# A nanobody against a bacterial RNA-binding protein

A proline sits in a loop near the N-terminus of the target, a bacterial RNA-binding protein (possibly one domain of it). Its ring offers a small nonpolar surface, with a glutamine beside it, and a short strand and a second loop complete the site.

Target sequence: MRTVSRMDYQPGCLARSLAGHDKGQYYVILSVDGERALLADGRTRTQGHPKRKNIRHIQVVKNCLVREFPVSDEELYARLKSFVECISGVGER

Starting nanobody: QVQLVESGGGSVQAGGSLRLSCAASGKGLDNYLFGWFRQAPGKEREGVAALWASNGVKYYADSVKGRFTVSLDNAKNTVYLQMNSLKPEDTALYYCAAVNRQVANNLSPSNYDYWGQGTQVTVSA

This is the structural model for those sequences.
């Protein structure tokens, strides 16, 4: 059985990298196969050129950031940036 | 562990609408990915739409986005496919499928473990 260990790592969720050169970076989960997640931010890592990470190296921060696919990379980035700025207080004005 | 029964197929003229239903039974249904697939004669089975029961995230093939809507009625354990603005190229045998694990491609038939027997949709010009 190829069942993933946790249902929290679902497509559409916002995740933060916990390890590696991109530690602290945010992505939207595009898919999960086994323990490998495909991640995109719509800018540096587009949906056509996603980053792959083990789910143990990411943390889900928000469910359902993207509720329907397909979505453009521009829209994906806009939603990601808006939410991240909201939770960090950087976009407060 | 999951049984799936489709209904709602039929014949309709182009531009018309149909609503397919997939009655699901089993345990832990809120942990499942449900998908709608279709197969036209001479073609491979292709993904149409999918929905995660747990958080409601939906997927659509490019060919149907904006015309079809997938949804779930939790009280009835029934997944729906509302098909609007139907075209002759939508003619196919439509299947409901389910899997209780995350997969890389939510619209790939090979990633689904449980299947219904299908319901025919015929769209005439």
């Amino acid at each position: 059985m190829r069942t993933v260990s946790r249902m929290d790592y679902q497509p559409g969720c916002l995740a933060r990298s916990l390890a590696g050169h991109d530690k602290g970076q945010y992505y939207v989960i595009l898919s999960v196969d086994g323990e490998r997640a495909l991640l995109a931010d719509g800018r540096t890592r587009t949906q056509g050129h996603p980053k792959r990470k083990n789910i143990r190296h990411i943390q889900v921060v928000k469910n359902c950031l993207v509720r329907e696919f397909p979505v453009s990379d521009e829209e994906l980035y806009a939603r990601l940036k808006s939410f991240v700025e909201c939770i960090s207080g950087v976009g407060e004005r | 562990q999951v049984q799936l029964v489709e209904s709602g197929g039929g014949s309709v003229q182009a531009g018309g609408s149909l609503r397919l239903s997939c009655a699901a039974s089993g345990k832990g249904l809120d942990n499942y990915l449900f998908g709608w697939f279709r197969q036209a004669p001479g073609k491979e089975r292709e993904g149409v739409a999918a929905l995660w029961a747990s958080n409601g995230v939906k997927y659509y093939a490019d060919s149907v986005k904006g015309r079809f809507t997938v949804s779930l009625d939790n009280a009835k354990n029934t997944v729906y496919l509302q098909m609007n603005s139907l075209k002759p190229e939508d003619t196919a045998l439509y299947y409901c499928a389910a899997v209780n694990r995350q997969v890389a491609n939510n619209l790939s038939p090979s990633n689904y473990d449980y299947w219904g027997q299908g319901t025919q949709v015929t769209v005439s010009a």

All structures here are generated by a model, and all binding effects are predicted from them rather than measured. Numbering runs sequentially along each chain, without an antibody scheme. Every substitution is made in the nanobody, and each round is compared with the parent, the best design up to that point.

At the outset, the nanobody's CDR2 lies against target Gln10 and Pro11. Its Lys58 and framework Tyr60 form backbone hydrogen bonds along the target's Arg67–Phe69 stretch, while CDR3 reaches target Tyr9 and Val32.

## The CDR2 and CDR3 contacts

Round 1 combines Val57Phe + Ala104Pro. Val57 in CDR2 rests against target Arg67 and Phe69, and Ala104 in CDR3 only grazes target Ser31. The pair is computed to be unfavorable, and no reliable binding mode emerges. Either the bulky ring or the proline's constraint on the backbone could be responsible.

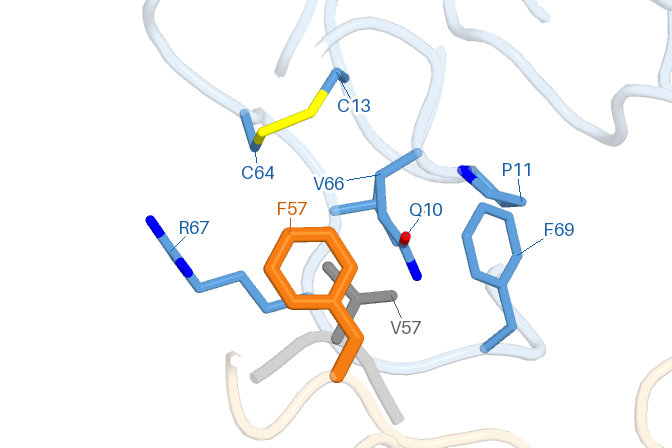
Val57Phe near target Pro11, Arg67 and Phe69, with the old side chain gray, the new one orange and target residues blue. Here and below, any dashes link polar atoms that lie close in one sampled model; the text follows the consensus of the predictions, so the two can differ.

In round 2, Gln102Met replaces a CDR3 residue that hydrogen-bonds to the backbone of target Tyr9 and leans on Val32. It comes out behind in the prediction, with its placement uncertain. Methionine has similar reach but no amide, which suggests that the polar tip matters.

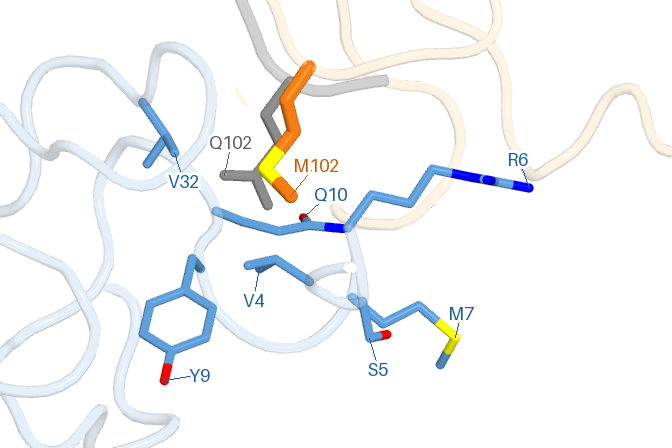
Gln102Met beside target Tyr9, Gln10 and Val32.

Round 3 makes Ser54Pro + Tyr59Arg in CDR2, where Ser54 hydrogen-bonds to target Gln10 and Tyr59 lies against target Phe69. The design comes out ahead in the prediction and becomes the parent. Pro54 only brushes Gln10, but the nanobody's Trp52 takes up a hydrogen bond to it, and Arg59 keeps the Phe69 contact. Proline may steady the loop, and arginine suits an aromatic neighbor, though their shares cannot be separated.

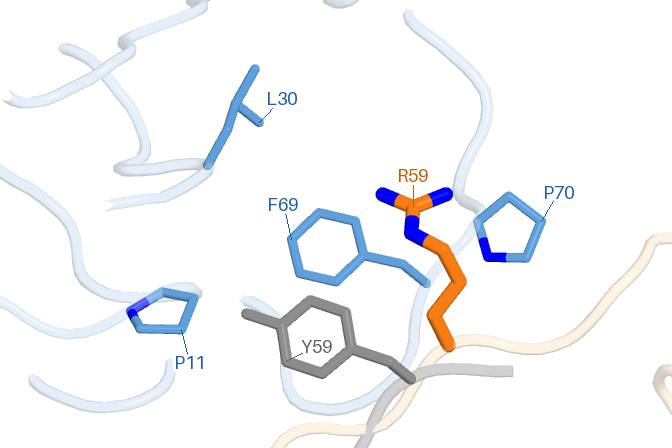
Tyr59Arg with target Leu30, Phe69 and Pro70.

In this parent, Asn55 of CDR2 hydrogen-bonds to the backbone of target Pro11. Round 4 tests Asn55Asp, which is computed to be strongly unfavorable and yields no dependable complex. Aspartate keeps the shape but replaces the donor NH2 with a charged oxygen, probably a poor partner for a backbone carbonyl.

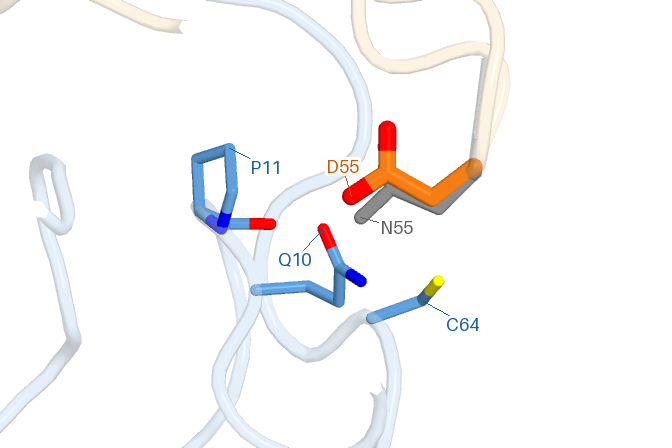
Asn55Asp, laid onto the parent's pose, near target Gln10, Pro11 and Cys64.

Asn55Arg + Val57Ile, in round 5, alters that same hydrogen-bonding residue and the valine now nestled among target Pro11, Arg67 and Phe69. The variant falls far behind in the prediction and cannot be placed with confidence. Arginine can donate hydrogen bonds but may be too long, and isoleucine may add crowding.

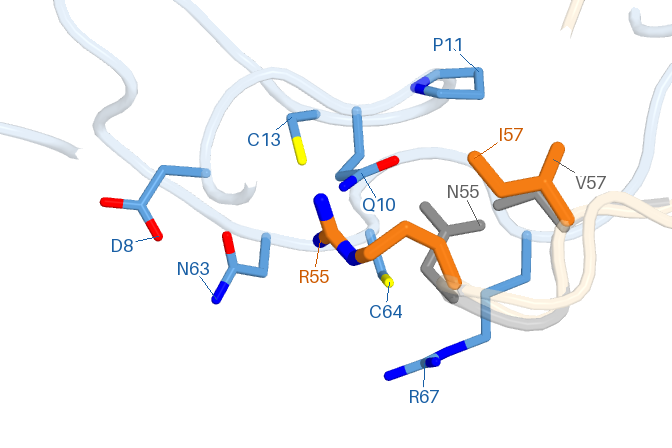
Asn55Arg + Val57Ile, laid onto the parent's pose, near target Gln10, Pro11 and Arg67.

Round 6 pairs Val57Ile + Arg59Asn, changing two residues that touch target Phe69. This is computed to be highly unfavorable, without a settled pose. Isoleucine is common to this round and the previous one, but the shorter asparagine could equally have lost hold of Phe69.

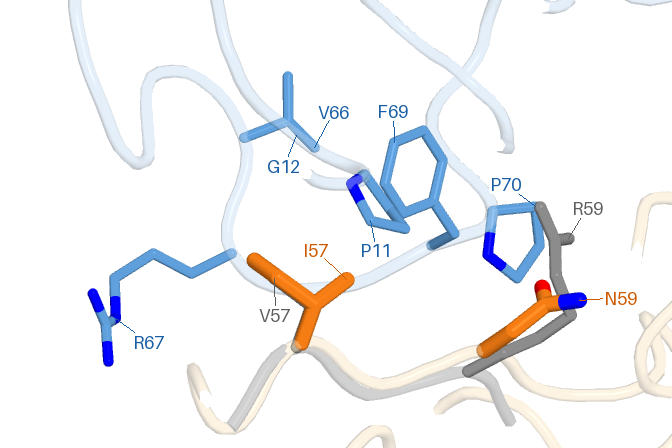
Val57Ile + Arg59Asn with target Pro11, Arg67 and Phe69.

Val103 in CDR3 makes only glancing contact with target Ser31, and round 7 introduces Val103Tyr. It comes out far behind in the prediction, with no clear binding mode. So slight a contact does not explain the result; the valine may help shape its own loop.

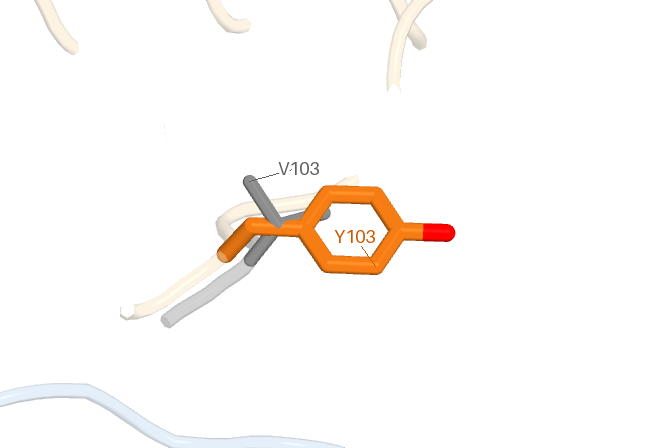
Val103Tyr, laid onto the parent's pose, with no target residue close enough to be drawn.

## Around target Pro11 and Gln10

Round 8 brings Asn100Gly + Asn106Phe, at CDR3 positions that have no lasting contact with the target. The pair is computed to be strongly favorable and is carried forward. Phe106 settles on target Pro11, the backbone of the nanobody's Ala104 gains a hydrogen bond to target Ser31, and Gly100 remains out of contact. Aromatic rings pack well on proline, making Phe106 a plausible cause, although glycine may also help the loop adjust.

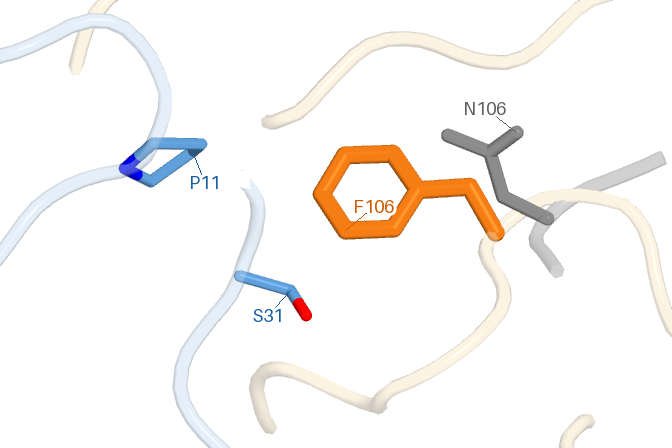
Asn106Phe with target Pro11 and Ser31.

Round 9 tries Trp52Ser + Arg59Tyr. Trp52 covers target Pro11 and hydrogen-bonds to Gln10, while Arg59 lies on target Phe69. The combination comes out behind in the prediction. Tyr59 retains the Phe69 contact, but Ser52 scarcely reaches Gln10. Among other shifts, the nanobody's Pro54 and Gln102 engage Gln10 and its Asn55 meets target Cys64, while Val57 leaves Pro11 and Gln102 loses a bond to the target's Val32 backbone. Uncovering the proline is a likely cost.

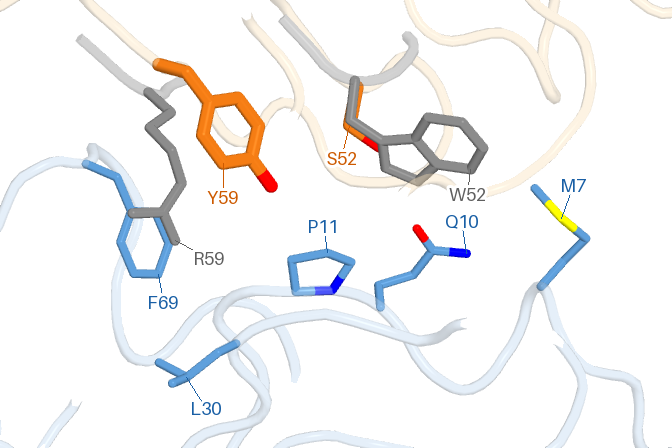
Trp52Ser + Arg59Tyr with target Gln10, Pro11 and Phe69.

Trp52Phe + Gln102Ser follows in round 10, changing the same tryptophan and a glutamine that bonds to the backbones of target Tyr9 and Val32. The result is computed to be very unfavorable. Phe52 still packs against Gln10 and Pro11 but cannot hydrogen-bond, and Ser102 keeps only the Val32 bond. The link from Ala104 to target Ser31 also disappears. Hydrophobic contact alone seems not to replace these polar ties.

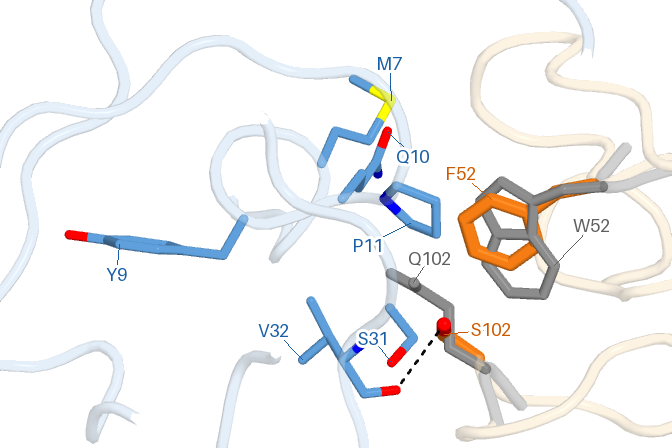
Trp52Phe + Gln102Ser with target Tyr9, Gln10, Pro11 and Val32.

## The target strand around Ser31

Ala104 holds target Ser31 through its backbone, and round 11 makes Ala104His. The substitution comes out ahead in the prediction and joins the parent. His104 hydrogen-bonds to Ser31 and lies across target Ser31, Val32, Asp33 and Leu38. The nanobody's Val103 now pairs backbone to backbone with Val32, as Gln102 gives up its bond there. A flat, polar ring appears to suit this partly polar, partly greasy surface.

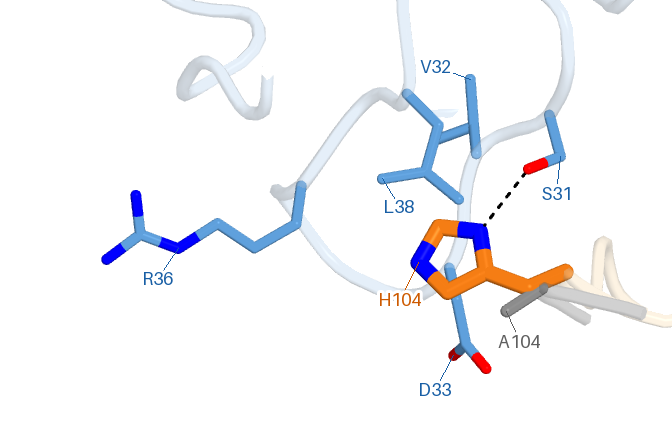
Ala104His against target Ser31, Val32, Asp33 and Leu38.

Round 12 replaces that ring and its Ser31 bond through His104Leu. The change is computed to be strongly unfavorable, and the pose becomes uncertain. Leucine is branched and cannot hydrogen-bond through its side chain, so it may fit poorly beside target Ser31 and Asp33.

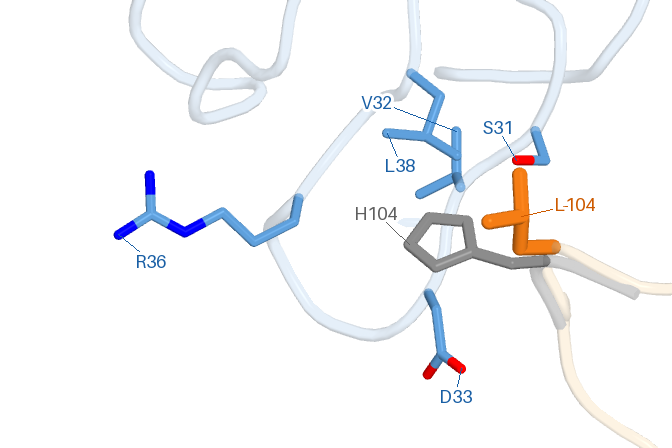
His104Leu, laid onto the parent's pose, near target Ser31, Asp33 and Leu38.

His104Glu, in round 13, puts a carboxylate in place of the same ring. It lands far behind in the prediction, with no trustworthy complex. Repulsion from target Asp33 is plausible, and together with the leucine result this suggests that neither polarity nor bulk is sufficient alone.

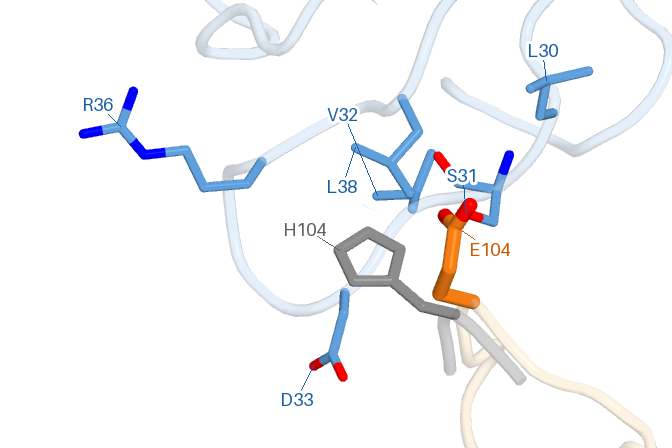
His104Glu, laid onto the parent's pose, near target Ser31, Asp33 and Arg36.

## The two target loops and their surroundings

Round 14 makes Asn55His + Val57Trp. Asn55 touches target Gln10 and bonds to the Pro11 backbone, while Val57 sits among target Pro11, Arg67 and Phe69. The pair is computed to be highly unfavorable and finds no consistent placement. Two larger rings may overfill this space.

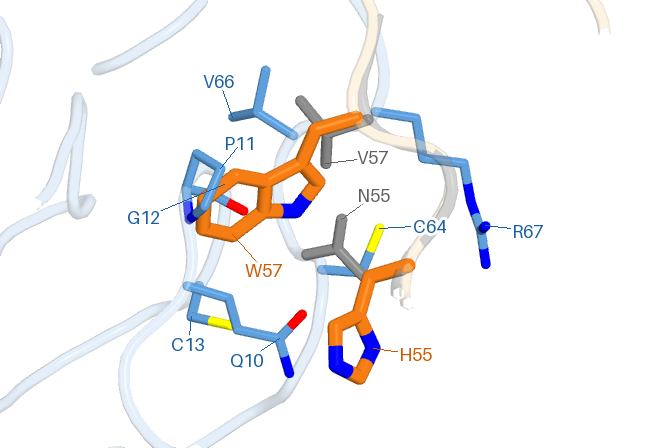
Asn55His + Val57Trp, laid onto the parent's pose, near target Gln10, Pro11 and Arg67.

In round 15, Val57Tyr + Val103Leu changes that CDR2 valine and the CDR3 valine paired with target Val32. The design comes out far behind in the prediction. Tyr57 keeps the old contacts and adds target Gly12, the nanobody's Arg101 forms a salt bridge with target Asp33, and Gln102 reaches Pro11 and the Val32 backbone. However, Leu103 loses the backbone pairing and merely skims Ser31, and Arg59 loses a hydrogen bond to the backbone of target Leu30. The new contacts apparently do not offset those losses.

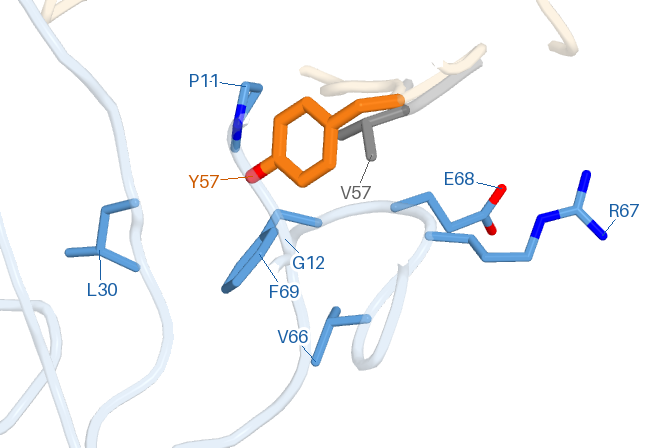
Val57Tyr with target Pro11, Gly12, Arg67 and Phe69.

Phe106Pro, in round 16, exchanges the CDR3 ring resting on target Pro11. On its own it is computed to be strongly unfavorable, leaving no reliable pose. This supports a role for the aromatic contact, though proline might also distort CDR3.

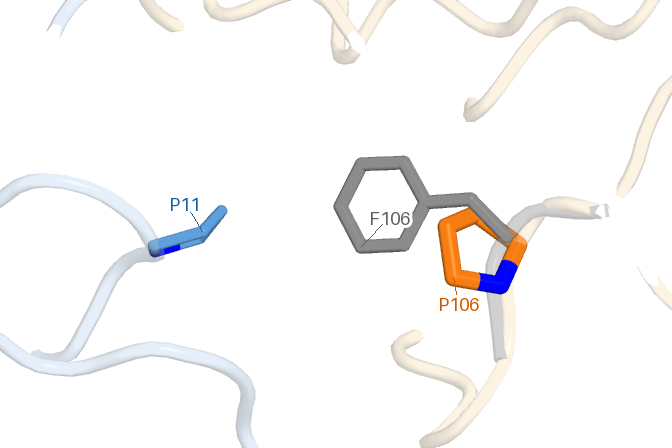
Phe106Pro, laid onto the parent's pose, beside target Pro11.

Round 17 combines Asn31Ile + Asn55Val. The nanobody's Asn31, in CDR1, has no steady target contact, whereas Asn55 bonds to the backbone of target Pro11. The variant ends far behind in the prediction, with its orientation unresolved. Valine cannot supply that side-chain bond, and any effect of the CDR1 change is unknown.

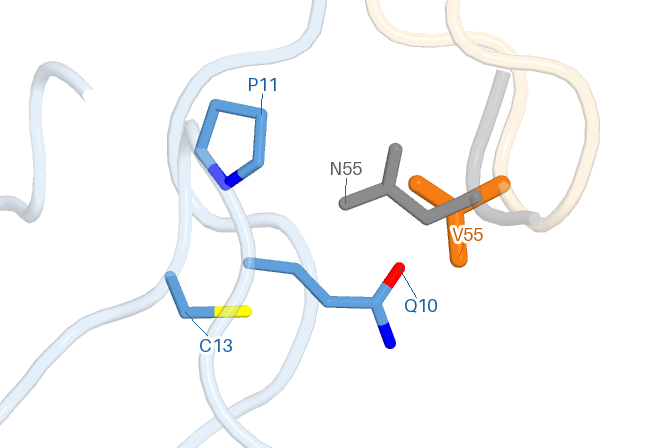
Asn55Val, laid onto the parent's pose, near target Gln10, Pro11 and Cys13.

The same two asparagines change in round 18, as Asn31Gly + Asn55Phe. This pair is computed to be very unfavorable and gives no convincing complex. Phenylalanine adds bulk without a donor, consistent with a need for a compact amide at position 55.

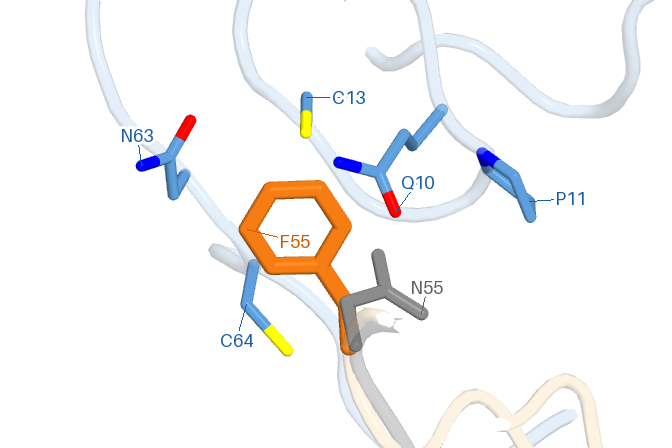
Asn55Phe, laid onto the parent's pose, near target Gln10, Pro11 and Cys64.

Round 19 tests Asn55Glu + His104Arg, replacing the residues that hydrogen-bond to target Pro11 and Ser31. It comes out far behind in the prediction, without a dependable pose. Glutamate lacks a donor, as aspartate does, so the round cannot tell whether arginine alone would be tolerated near target Asp33.

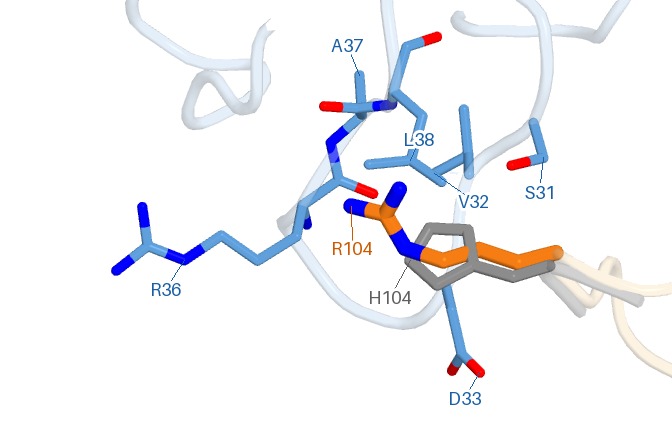
Asn55Glu + His104Arg at position 104 only, laid onto the parent's pose, near target Ser31, Asp33 and Arg36.

## What the site asks of a binder

The best design is the one from round 11, carrying Ser54Pro + Tyr59Arg + Asn100Gly + Ala104His + Asn106Phe. It comes out far ahead of the start in the prediction, and its interface is modelled with confidence.

Final nanobody: QVQLVESGGGSVQAGGSLRLSCAASGKGLDNYLFGWFRQAPGKEREGVAALWAPNGVKRYADSVKGRFTVSLDNAKNTVYLQMNSLKPEDTALYYCAAVGRQVHNFLSPSNYDYWGQGTQVTVSA

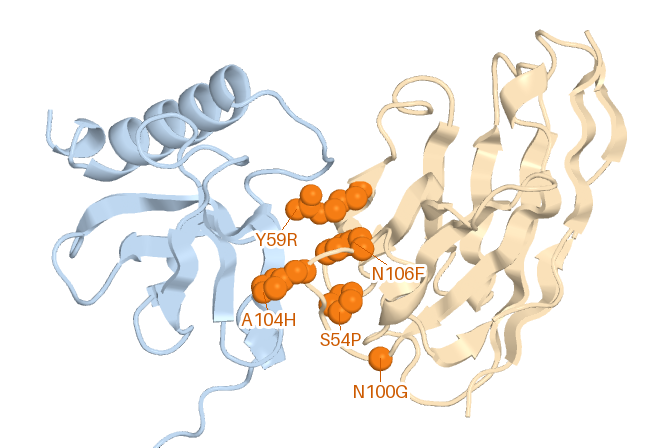
The final complex, with the target pale blue, the nanobody pale orange and the side chains that differ from the start as orange spheres.

The predictions favor surrounding target Pro11 with nonpolar surface from the nanobody's Trp52, Val57 and Phe106. Tryptophan also offers a hydrogen bond to target Gln10 and touches Met7. They favor neutral amides at nanobody positions 55 and 102, where Asn55 and Gln102 reach the backbones of target Pro11 and Tyr9.

Along the target strand, the preferred arrangement has Val103 paired with Val32 and the flat, polar His104 spanning Ser31 to Leu38. On the other side, the nanobody's Lys58 and Tyr60 maintain backbone bonds along target Arg67–Phe69, although neither is varied here. Arg59 lies on target Phe69 and reaches the Leu30 backbone.

The predictions argue against acidic residues at nanobody positions 55 and 104, leucine at 104, methionine at 102, tyrosine at 103 and proline at 106. Every design with a residue larger than valine at position 57 also falls behind, though always in company with a second substitution.